# Changing a minibinder against a Roseibium surface protein

The surface this binder covers is a patch of strands and loops, bordered by a helix, on an RT0821/Lpp0805 family surface protein from Roseibium. The target sequence may represent one domain of that protein. The 88-residue minibinder meets it with its second and third helices. All structures and binding effects described here come from computation, and none is a laboratory measurement.

Target sequence: MQVGTDDLKTPTILTGSIPSAADEAYTDLSVEDRQSIAKNFDTLDKDLASGAGLDDLKLPWLNGISGNSGTISEINSTAFTQTGCLGFKTTANTISGIKLYSGTACRDITQKFAVTALTVSDA

Starting binder: SSAAFDRAAARLRELLEEDGETRESRILRRAIRNFAANNGDSNSSKSKRSYYLFLRTLIEEFDIDVDVDEFDEDEAERAIRLLAELIQ

Backbone model:
């Protein structure tokens, strides 16, 4: 199969993929980093029931294995009752530097949150 | 409440002051600096809940033997601010 060199650079992803802000985010933040992010939402049961103060809440996260860390902000729970999902932003301080990410975290059948979408936010 | 706070703060301080630079002390310093940068507003943090949640995260990630439910948000804010000053 031909290499995808249409205009200029071949992405590091081999077959058929188009590099994206989501691809960059999943490269920057491992599954374990995303788990560290998601478990902070598991502490919000009372806040989600009341709805108070979520948009002002800042949730730090740390992956003690990788050393990556960040701060979750701008938590959006407006669709939570209907979808089980929260919108959020987070910074991350990784070997790649400091970046801002936008994401979605959804509660699964075990009542635990998982990050289901993540993209690098352009500031 | 006060005793659990003192133990948590003391254990985190010990991690920061261990002989040599351990992997744990480097990770802890980086996490505190990142948190302080996002919450170090001169107007003081309005969200003491964020300081409490950060202290809980540190207790869990560093396996500190305290009950996270025994201290309040004011104690957590004080602990984190003191640790942040220590590592400046």
């Amino acid at each position: 199969m031909q290499v995808g060199t249409d205009d200029l650079k071949t992405p590091t992803i081999l077959t058929g993929s188009i590099p994206s802000a989501a691809d960059e985010a999943y490269t920057d933040l491992s599954v374990e980093d995303r788990q560290s992010i998601a478990k902070n939402f598991d502490t919000l049961d009372k806040d989600l029931a009341s709805g108070a103060g979520l948009d002002d809440l800042k949730l730090p996260w740390l992956n003690g294995i990788s050393g990556n860390s960040g701060t979750i902000s701008e938590i959006n729970s407006t669709a939570f009752t209907q979808t089980g999902c929260l919108g959020f932003k987070t910074t991350a301080n990784t070997i790649s530097g400091i970046k801002l990410y936008s994401g979605t975290a959804c509660r699964d059948i075990t009542q635990k949150f998982a990050v289901t979408a993540l993209t690098v936010s352009d500031a | 409440s006060s005793a659990a706070f003192d133990r948590a703060a003391a254990r985190l301080r010990e991690l920061l002051e261990e002989d040599g630079e351990t992997r744990e002390s480097r990770i802890l310093r980086r996490a505190i600096r990142n948190f302080a940068a996002n919450n170090g507003d001169s107007n003081s943090s309005k969200s003491k809940r964020s300081y409490y949640l950060f202290l809980r995260t540190l207790i869990e990630e560093f396996d500190i033997d305290v009950d996270v439910d025994e201290f309040d948000e004011d104690e957590a804010e004080r602990a984190i601010r003191l640790l942040a000053e220590l590592i400046q």

Every change is made in the binder. Each design is built from and compared with the incumbent, the best design so far, which at first is the starting binder.

## Ile27 to Glu

What happens when Ile27, in helix 2, becomes Glu? The design ranks lower. Ile27 rests against the target's Gly67, whereas the Glu variant cannot be placed on the target with confidence. Glycine offers no side chain to pair with a charge, so a nonpolar neighbor probably suits it better.

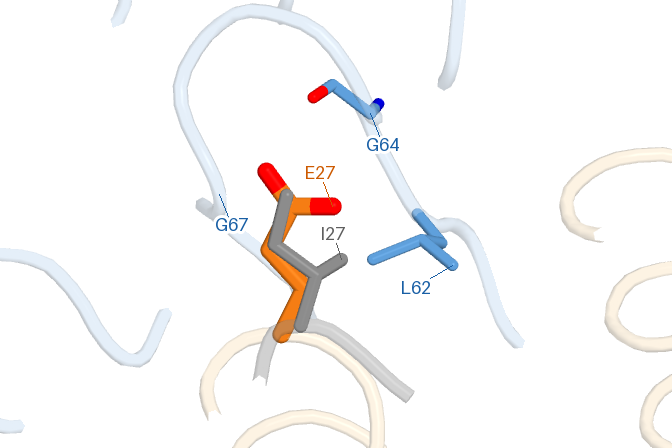
Ile27 to Glu near the target's Leu62, Gly64 and Gly67, with the old side chain gray, the new one orange and target residues blue. Here and below, any dashes link polar atoms that lie close in one sampled model; a bond that most other predictions lack is treated as absent in the text.

## Phe54 to Tyr

How does Tyr compare with Phe54 in helix 3? It is predicted to bind more weakly. Phe54 lies against the target's Pro60, a natural partner for an aromatic ring. The added hydroxyl may be hard to accommodate, though the variant's position is too uncertain to tell.

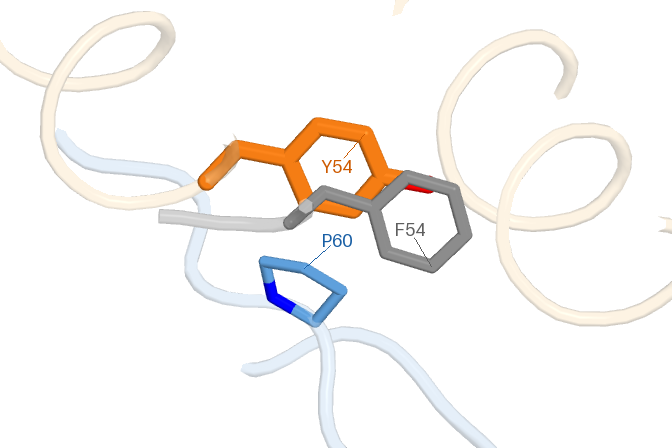
Phe54 to Tyr beside the target's Pro60.

## Asn34 to Asp and Ser47 to Glu

What comes of adding acids at position 34 in helix 2 and position 47 in helix 3? The ranking is about the same, and the incumbent stays. Asn34 only grazes the target's Ser69, Gly70, Thr71 and Thr91, and Ser47 has no lasting contact. There may be little to lose, but the variant lacks a reliable pose, so this is thin evidence that the acids fit.

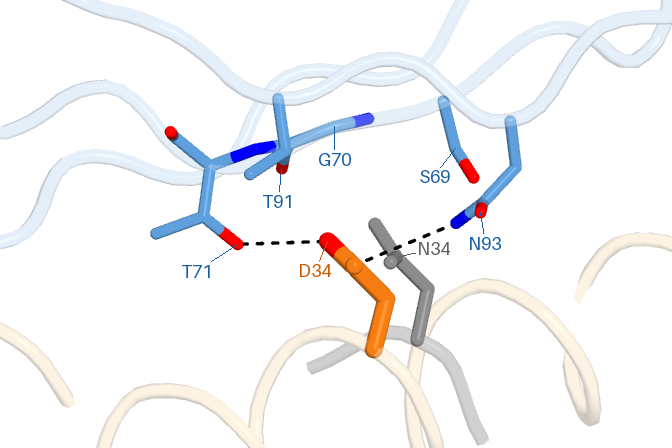
Asn34 to Asp near the target's Ser69, Gly70, Thr71 and Thr91.

## Glu61 to Leu

What if Glu61, in helix 3, becomes Leu? The modelled interaction gets weaker. Glu61 forms a salt bridge with the target's Lys39, touches Leu62 and hydrogen-bonds to the backbone of Gly64. A leucine side chain can make neither polar interaction, a plausible cause, although no dependable pose emerges.

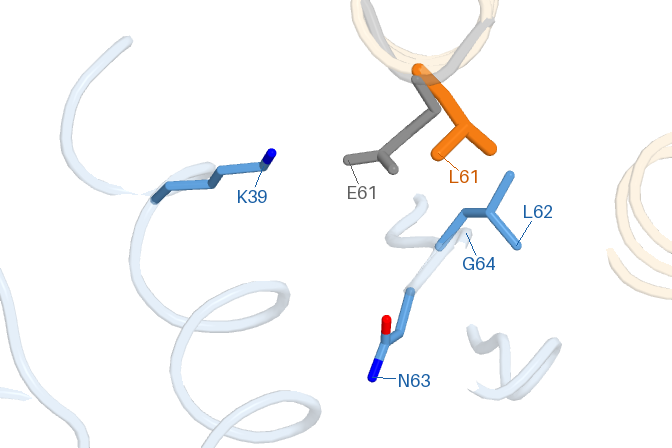
Glu61 to Leu, overlaid on the earlier pose, near the target's Lys39, Leu62 and Gly64.

## Phe35 to Leu and Phe54 to Lys

How does the binder fare with Leu at 35 and Lys at 54? It ranks lower. Both phenylalanines, one from each contacting helix, press on the target's Pro60. Removing them probably strips away its nonpolar cover, but the new arrangement is uncertain and the two effects cannot be separated.

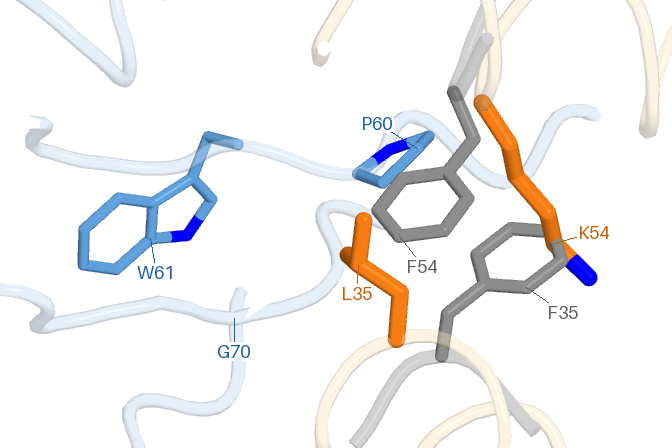
Phe35 to Leu and Phe54 to Lys around the target's Pro60 and Trp61.

## Asn34 to Phe

What does Phe do in place of Asn34? The design is predicted to bind much more tightly and becomes the incumbent. Where Asn only skims the surface, the ring settles against the target's Ser69, Gly70, Thr91, Ala92, Asn93 and Ile98. These mostly small residues appear to leave room for a broad nonpolar side chain that neither Asn nor Asp provides. Elsewhere, the binder's Glu60 gains a salt bridge to the target's Lys39, while the binder's Asn38 stops packing against the target's Thr71.

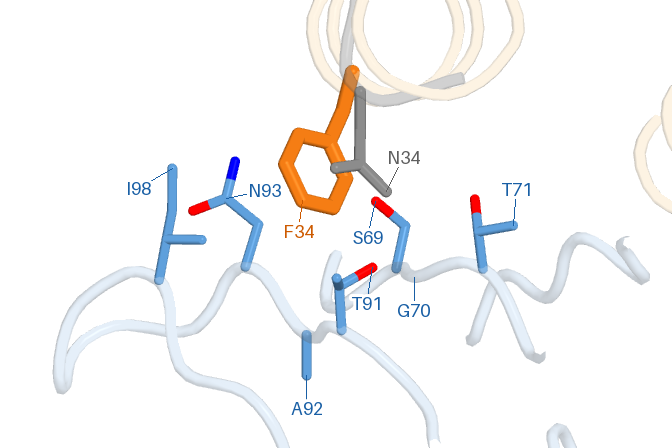
Asn34 to Phe among the target's Ser69, Gly70, Thr91, Ala92, Asn93 and Ile98.

## Ile27 to His

With Phe34 carried forward, what follows from changing Ile27 to His? The modelled interaction gets much weaker. In the incumbent, Ile27 sits against the target's Gly64 and Gly67. His hydrogen-bonds to the backbone of target residues Gly64, Ile65 and Gly67 and touches Ser66 and Gly67, while the binder's Glu60 loses its salt bridge. The new bonds may not repay the cost of burying polar groups, so extra contacts need not mean a better fit.

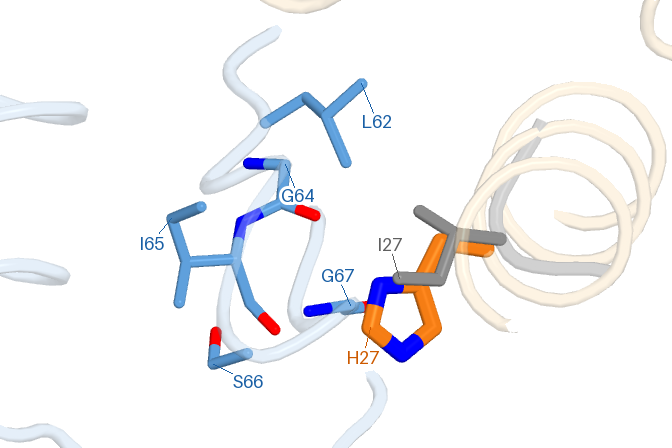
Ile27 to His beside the target's Gly64, Ile65, Ser66 and Gly67.

## Arg30 to Leu and Glu61 to Val

What is the effect of Leu at 30, in helix 2, together with Val at 61? The pair is computed to be unfavorable. Arg30 hydrogen-bonds to the target's Asn93, which Leu hardly reaches. Val61 still touches the target's Leu62 but gives up the interactions with Lys39 and Gly64. The binder's Arg23 picks up a backbone hydrogen bond to that glycine, apparently too little to compensate. Either change could be responsible.

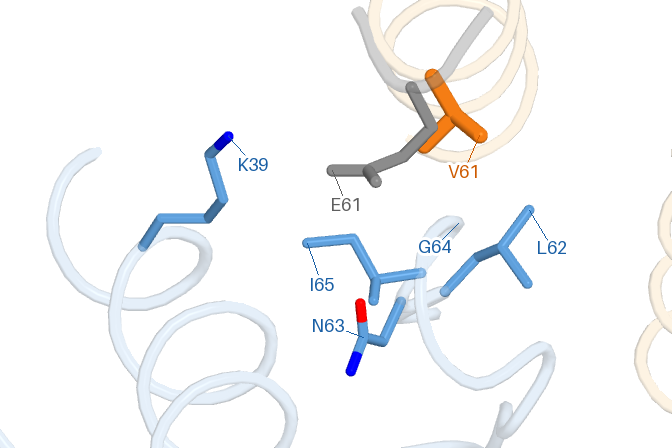
Glu61 to Val near the target's Lys39, Leu62 and Gly64.

## Lys46 to Ser

What happens when Lys46, in helix 3, is shortened to Ser? Predicted binding is essentially unchanged, and the incumbent remains. Lys46 lies along the target's Asp56 and Leu57, while Ser just brushes Asp56. This loop contact seems to contribute little.

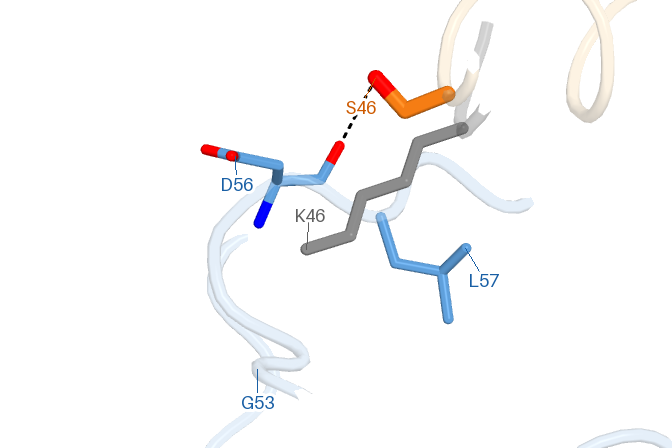
Lys46 to Ser near the target's Gly53, Asp56 and Leu57.

## Arg30 to Lys and Phe54 to Trp

How do Lys at 30 and Trp at 54 perform together? The design ranks far lower, although both changes preserve the type of side chain. Lys30 touches the target's Asn93 but hydrogen-bonds to the backbone of Gly67 instead. Trp54 still meets the target's Pro60, and the binder's Glu60 loses its salt bridge. The redirected bond, the larger ring or both could account for the drop.

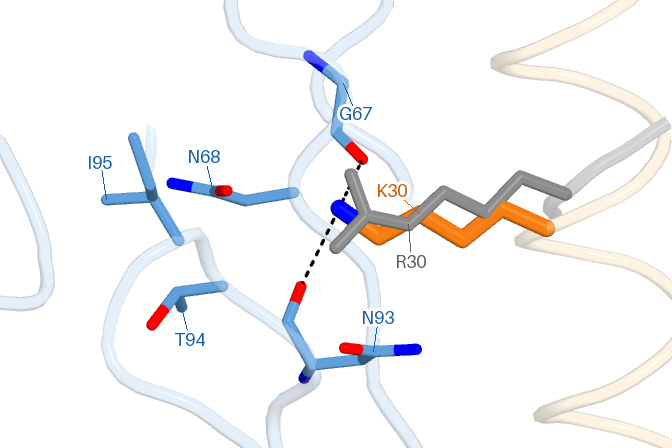
Arg30 to Lys near the target's Gly67 and Asn93.

## Ile27 to Phe

What about Phe in place of Ile27? This design is expected to be a much weaker binder, and its placement on the target is unresolved. Phe is nonpolar like Ile but may be too bulky against the target's Gly64 and Gly67. Taken with Glu and His, it suggests that both shape and nonpolar character matter here.

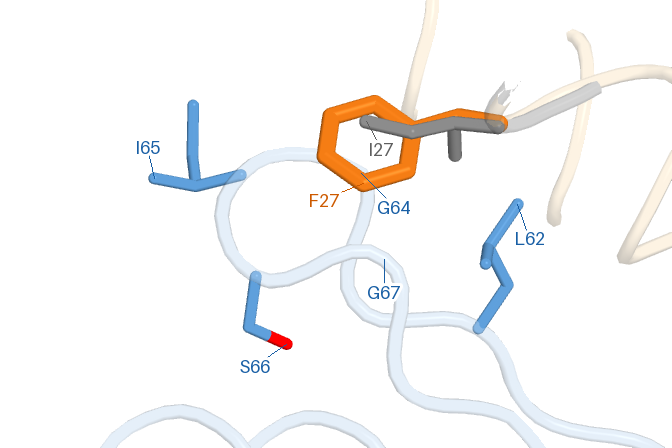
Ile27 to Phe, overlaid on the earlier pose, beside the target's Gly64, Ser66 and Gly67.

## Arg30 to Trp

What results from changing only Arg30, to Trp? Predicted binding becomes much weaker. Trp leans on the target's Asn93 without forming the hydrogen bond that Arg makes. The Leu and Lys variants lack that bond too, which suggests that arginine's reach and hydrogen-bonding tip suit this spot.

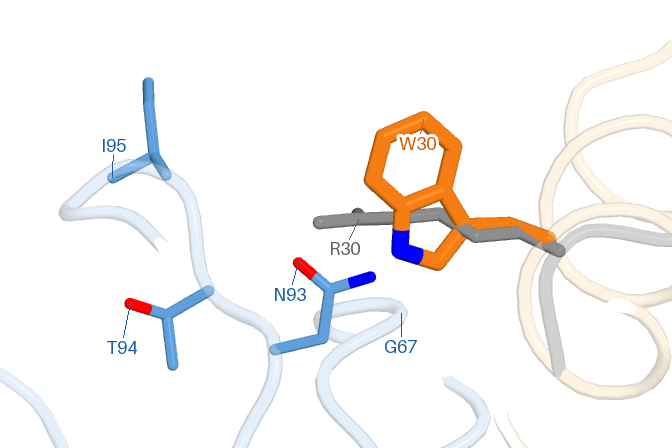
Arg30 to Trp near the target's Gly67, Asn93 and Thr94.

## Phe54 to Glu

How does the design respond when Phe54 becomes Glu? It ranks lower. Glu still touches the target's Pro60, but a charged group is probably a poor substitute for a ring there. Other contacts also slip: the binder's Phe34, Lys46 and Glu60 lose their links to the target's Ala92, Asp56 and Lys39, respectively.

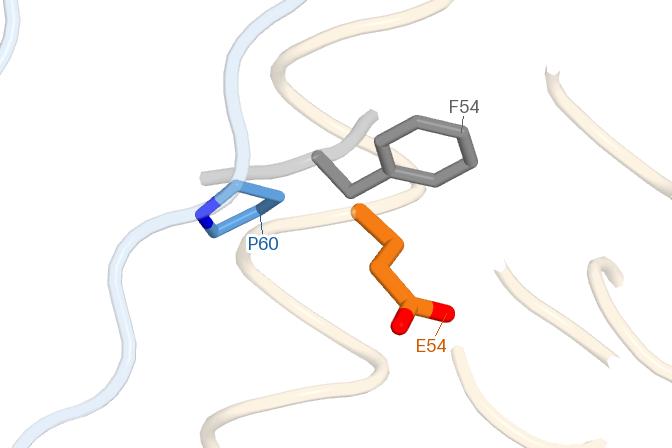
Phe54 to Glu beside the target's Pro60.

## Asn38 to Gln

What does lengthening Asn38 to Gln, in helix 2, do? The modelled interaction gets stronger, and this design takes over as incumbent. Asn38 makes only glancing contact with the target's Lys58, Thr71 and Thr91. Gln hydrogen-bonds to both threonines and rests against Thr91. Its extra methylene probably brings the same amide group within comfortable reach.

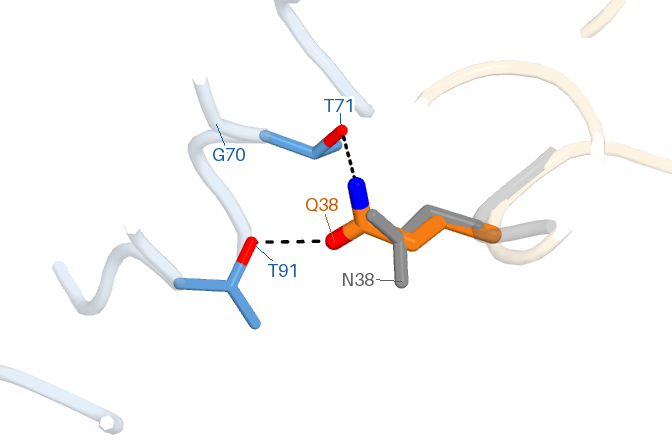
Asn38 to Gln near the target's Thr71 and Thr91.

## Ala31 to Leu

With Phe34 and Gln38 in place, what if Ala31 in helix 2 becomes Leu? The change is computed to be strongly unfavorable. Ala31 already packs against the target's Leu62, so a larger side chain may push the surfaces apart. Without a trustworthy pose for the variant, crowding remains an inference.

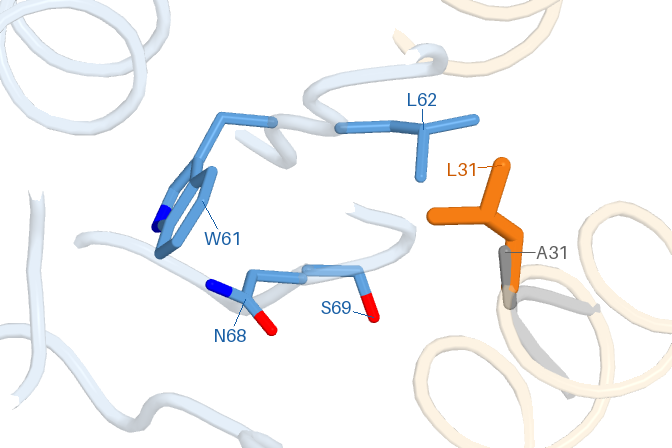
Ala31 to Leu, overlaid on the earlier pose, near the target's Trp61, Leu62 and Ser69.

## Phe54 to Ala

What follows when Phe54 is trimmed to Ala? The design is predicted to bind far more weakly. Ala still touches the target's Pro60, but the interface rearranges. The binder's Phe35 gains contact with the target's Trp61 and Ser69, and the binder's Phe34 leaves the target's Ala92. Gln38 of the binder now packs on the target's Thr71 but loses its hydrogen bonds to the threonines. Since larger, smaller and charged replacements all accompany lower rankings, Phe54 may help seat the whole binder.

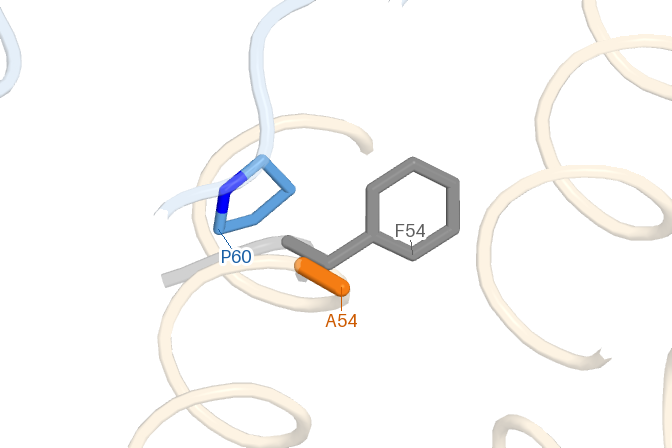
Phe54 to Ala beside the target's Pro60.

## Arg23 to Ser

What difference does changing Arg23 to Ser, in helix 2, make? The design ranks about level with the incumbent, which is retained. Arg23 hydrogen-bonds to the backbone of the target's Ile65, while Ser makes no persistent contact. That bond appears dispensable, perhaps because water can replace it.

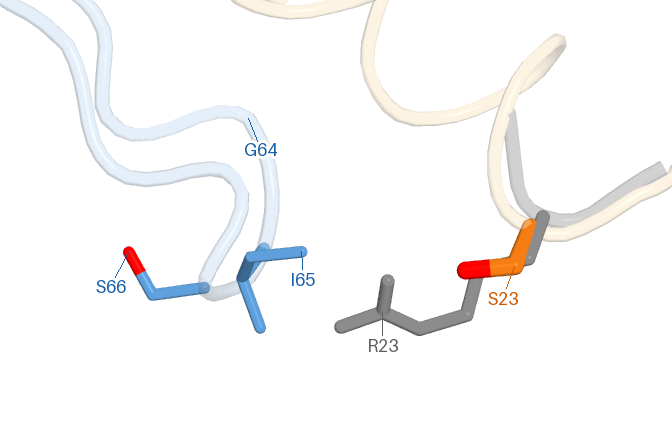
Arg23 to Ser near the target's Gly64, Ile65 and Ser66.

## Phe5 to Ala and Arg78 to Glu

What comes of Ala at 5, in helix 1, with Glu at 78, in helix 4? The design ranks higher and is the new incumbent. Neither position touches the target consistently before or after, so contacts do not explain the gain. An effect on the binder's fold or overall charge is possible, and neither change can be credited alone.

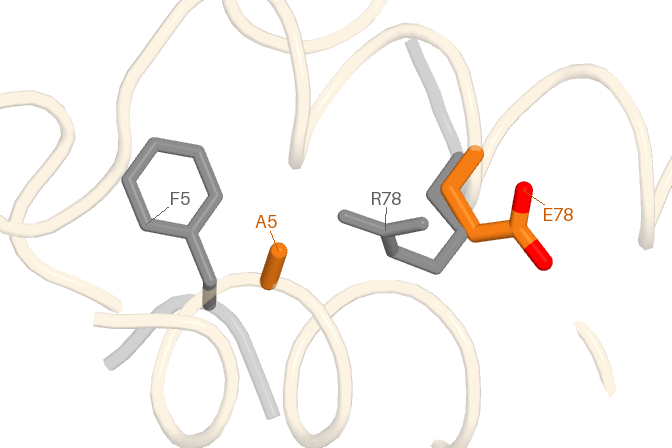
Phe5 to Ala and Arg78 to Glu, with no target residue close enough to be drawn.

## Arg23 to Phe and Leu58 to Phe

How does that incumbent fare with Phe at both 23 and 58? The result is expected to be a much weaker binder, with no well-defined position on the target. Arg23 bonds to the backbone of the target's Ile65, and Leu58, in helix 3, lightly touches the target's Leu62. Because Ser is tolerated at 23, added bulk at either site is a likelier cause than the lost hydrogen bond.

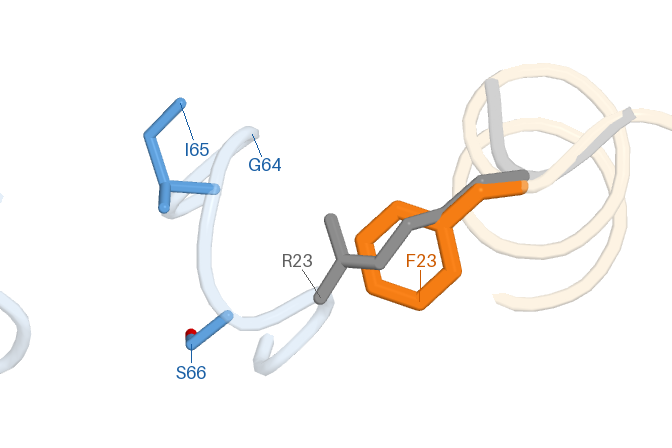
Arg23 to Phe, overlaid on the earlier pose, near the target's Gly64, Ile65 and Ser66.

## What this target wants from a binder

The best design carries Asn34 to Phe, Asn38 to Gln, Phe5 to Ala and Arg78 to Glu. It ranks far higher than the starting binder, and its interface is predicted with confidence.

Final binder: SSAAADRAAARLRELLEEDGETRESRILRRAIRFFAAQNGDSNSSKSKRSYYLFLRTLIEEFDIDVDVDEFDEDEAEEAIRLLAELIQ

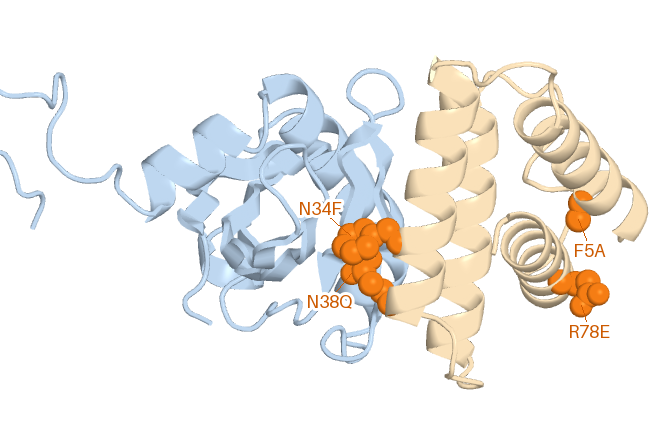
The whole final complex, with the target pale blue, the binder pale orange and side chains that differ from the start as orange spheres.

On the binder's helix 2, the predictions favor Phe34 to fill the patch between the target's Gly70 and Ile98, the source of the largest gain. They also favor Gln38 to reach the target's Thr71 and Thr91, and Arg30 to hydrogen-bond to its Asn93. The close fits call for Ile27 against the target's loop and strand glycines, and a small Ala31 against its Leu62.

On helix 3, they favor Phe54 over the target's Pro60, alongside the binder's Phe35 and Leu53, and Glu61 facing the target's Lys39 and Gly64. The binder's Arg49 and Glu60 form salt bridges with the target's Asp47 and Lys39, although their importance is untested. Binder positions 23 and 46 each tolerate Ser.

The predictions argue against polar or aromatic replacements at binder position 27, extra bulk at 31, nonpolar residues at 61, and the tested substitutes for Arg30 and Phe54. Overall, they favor filling underused surface and bringing polar groups within reach of partners while preserving the close fits already present.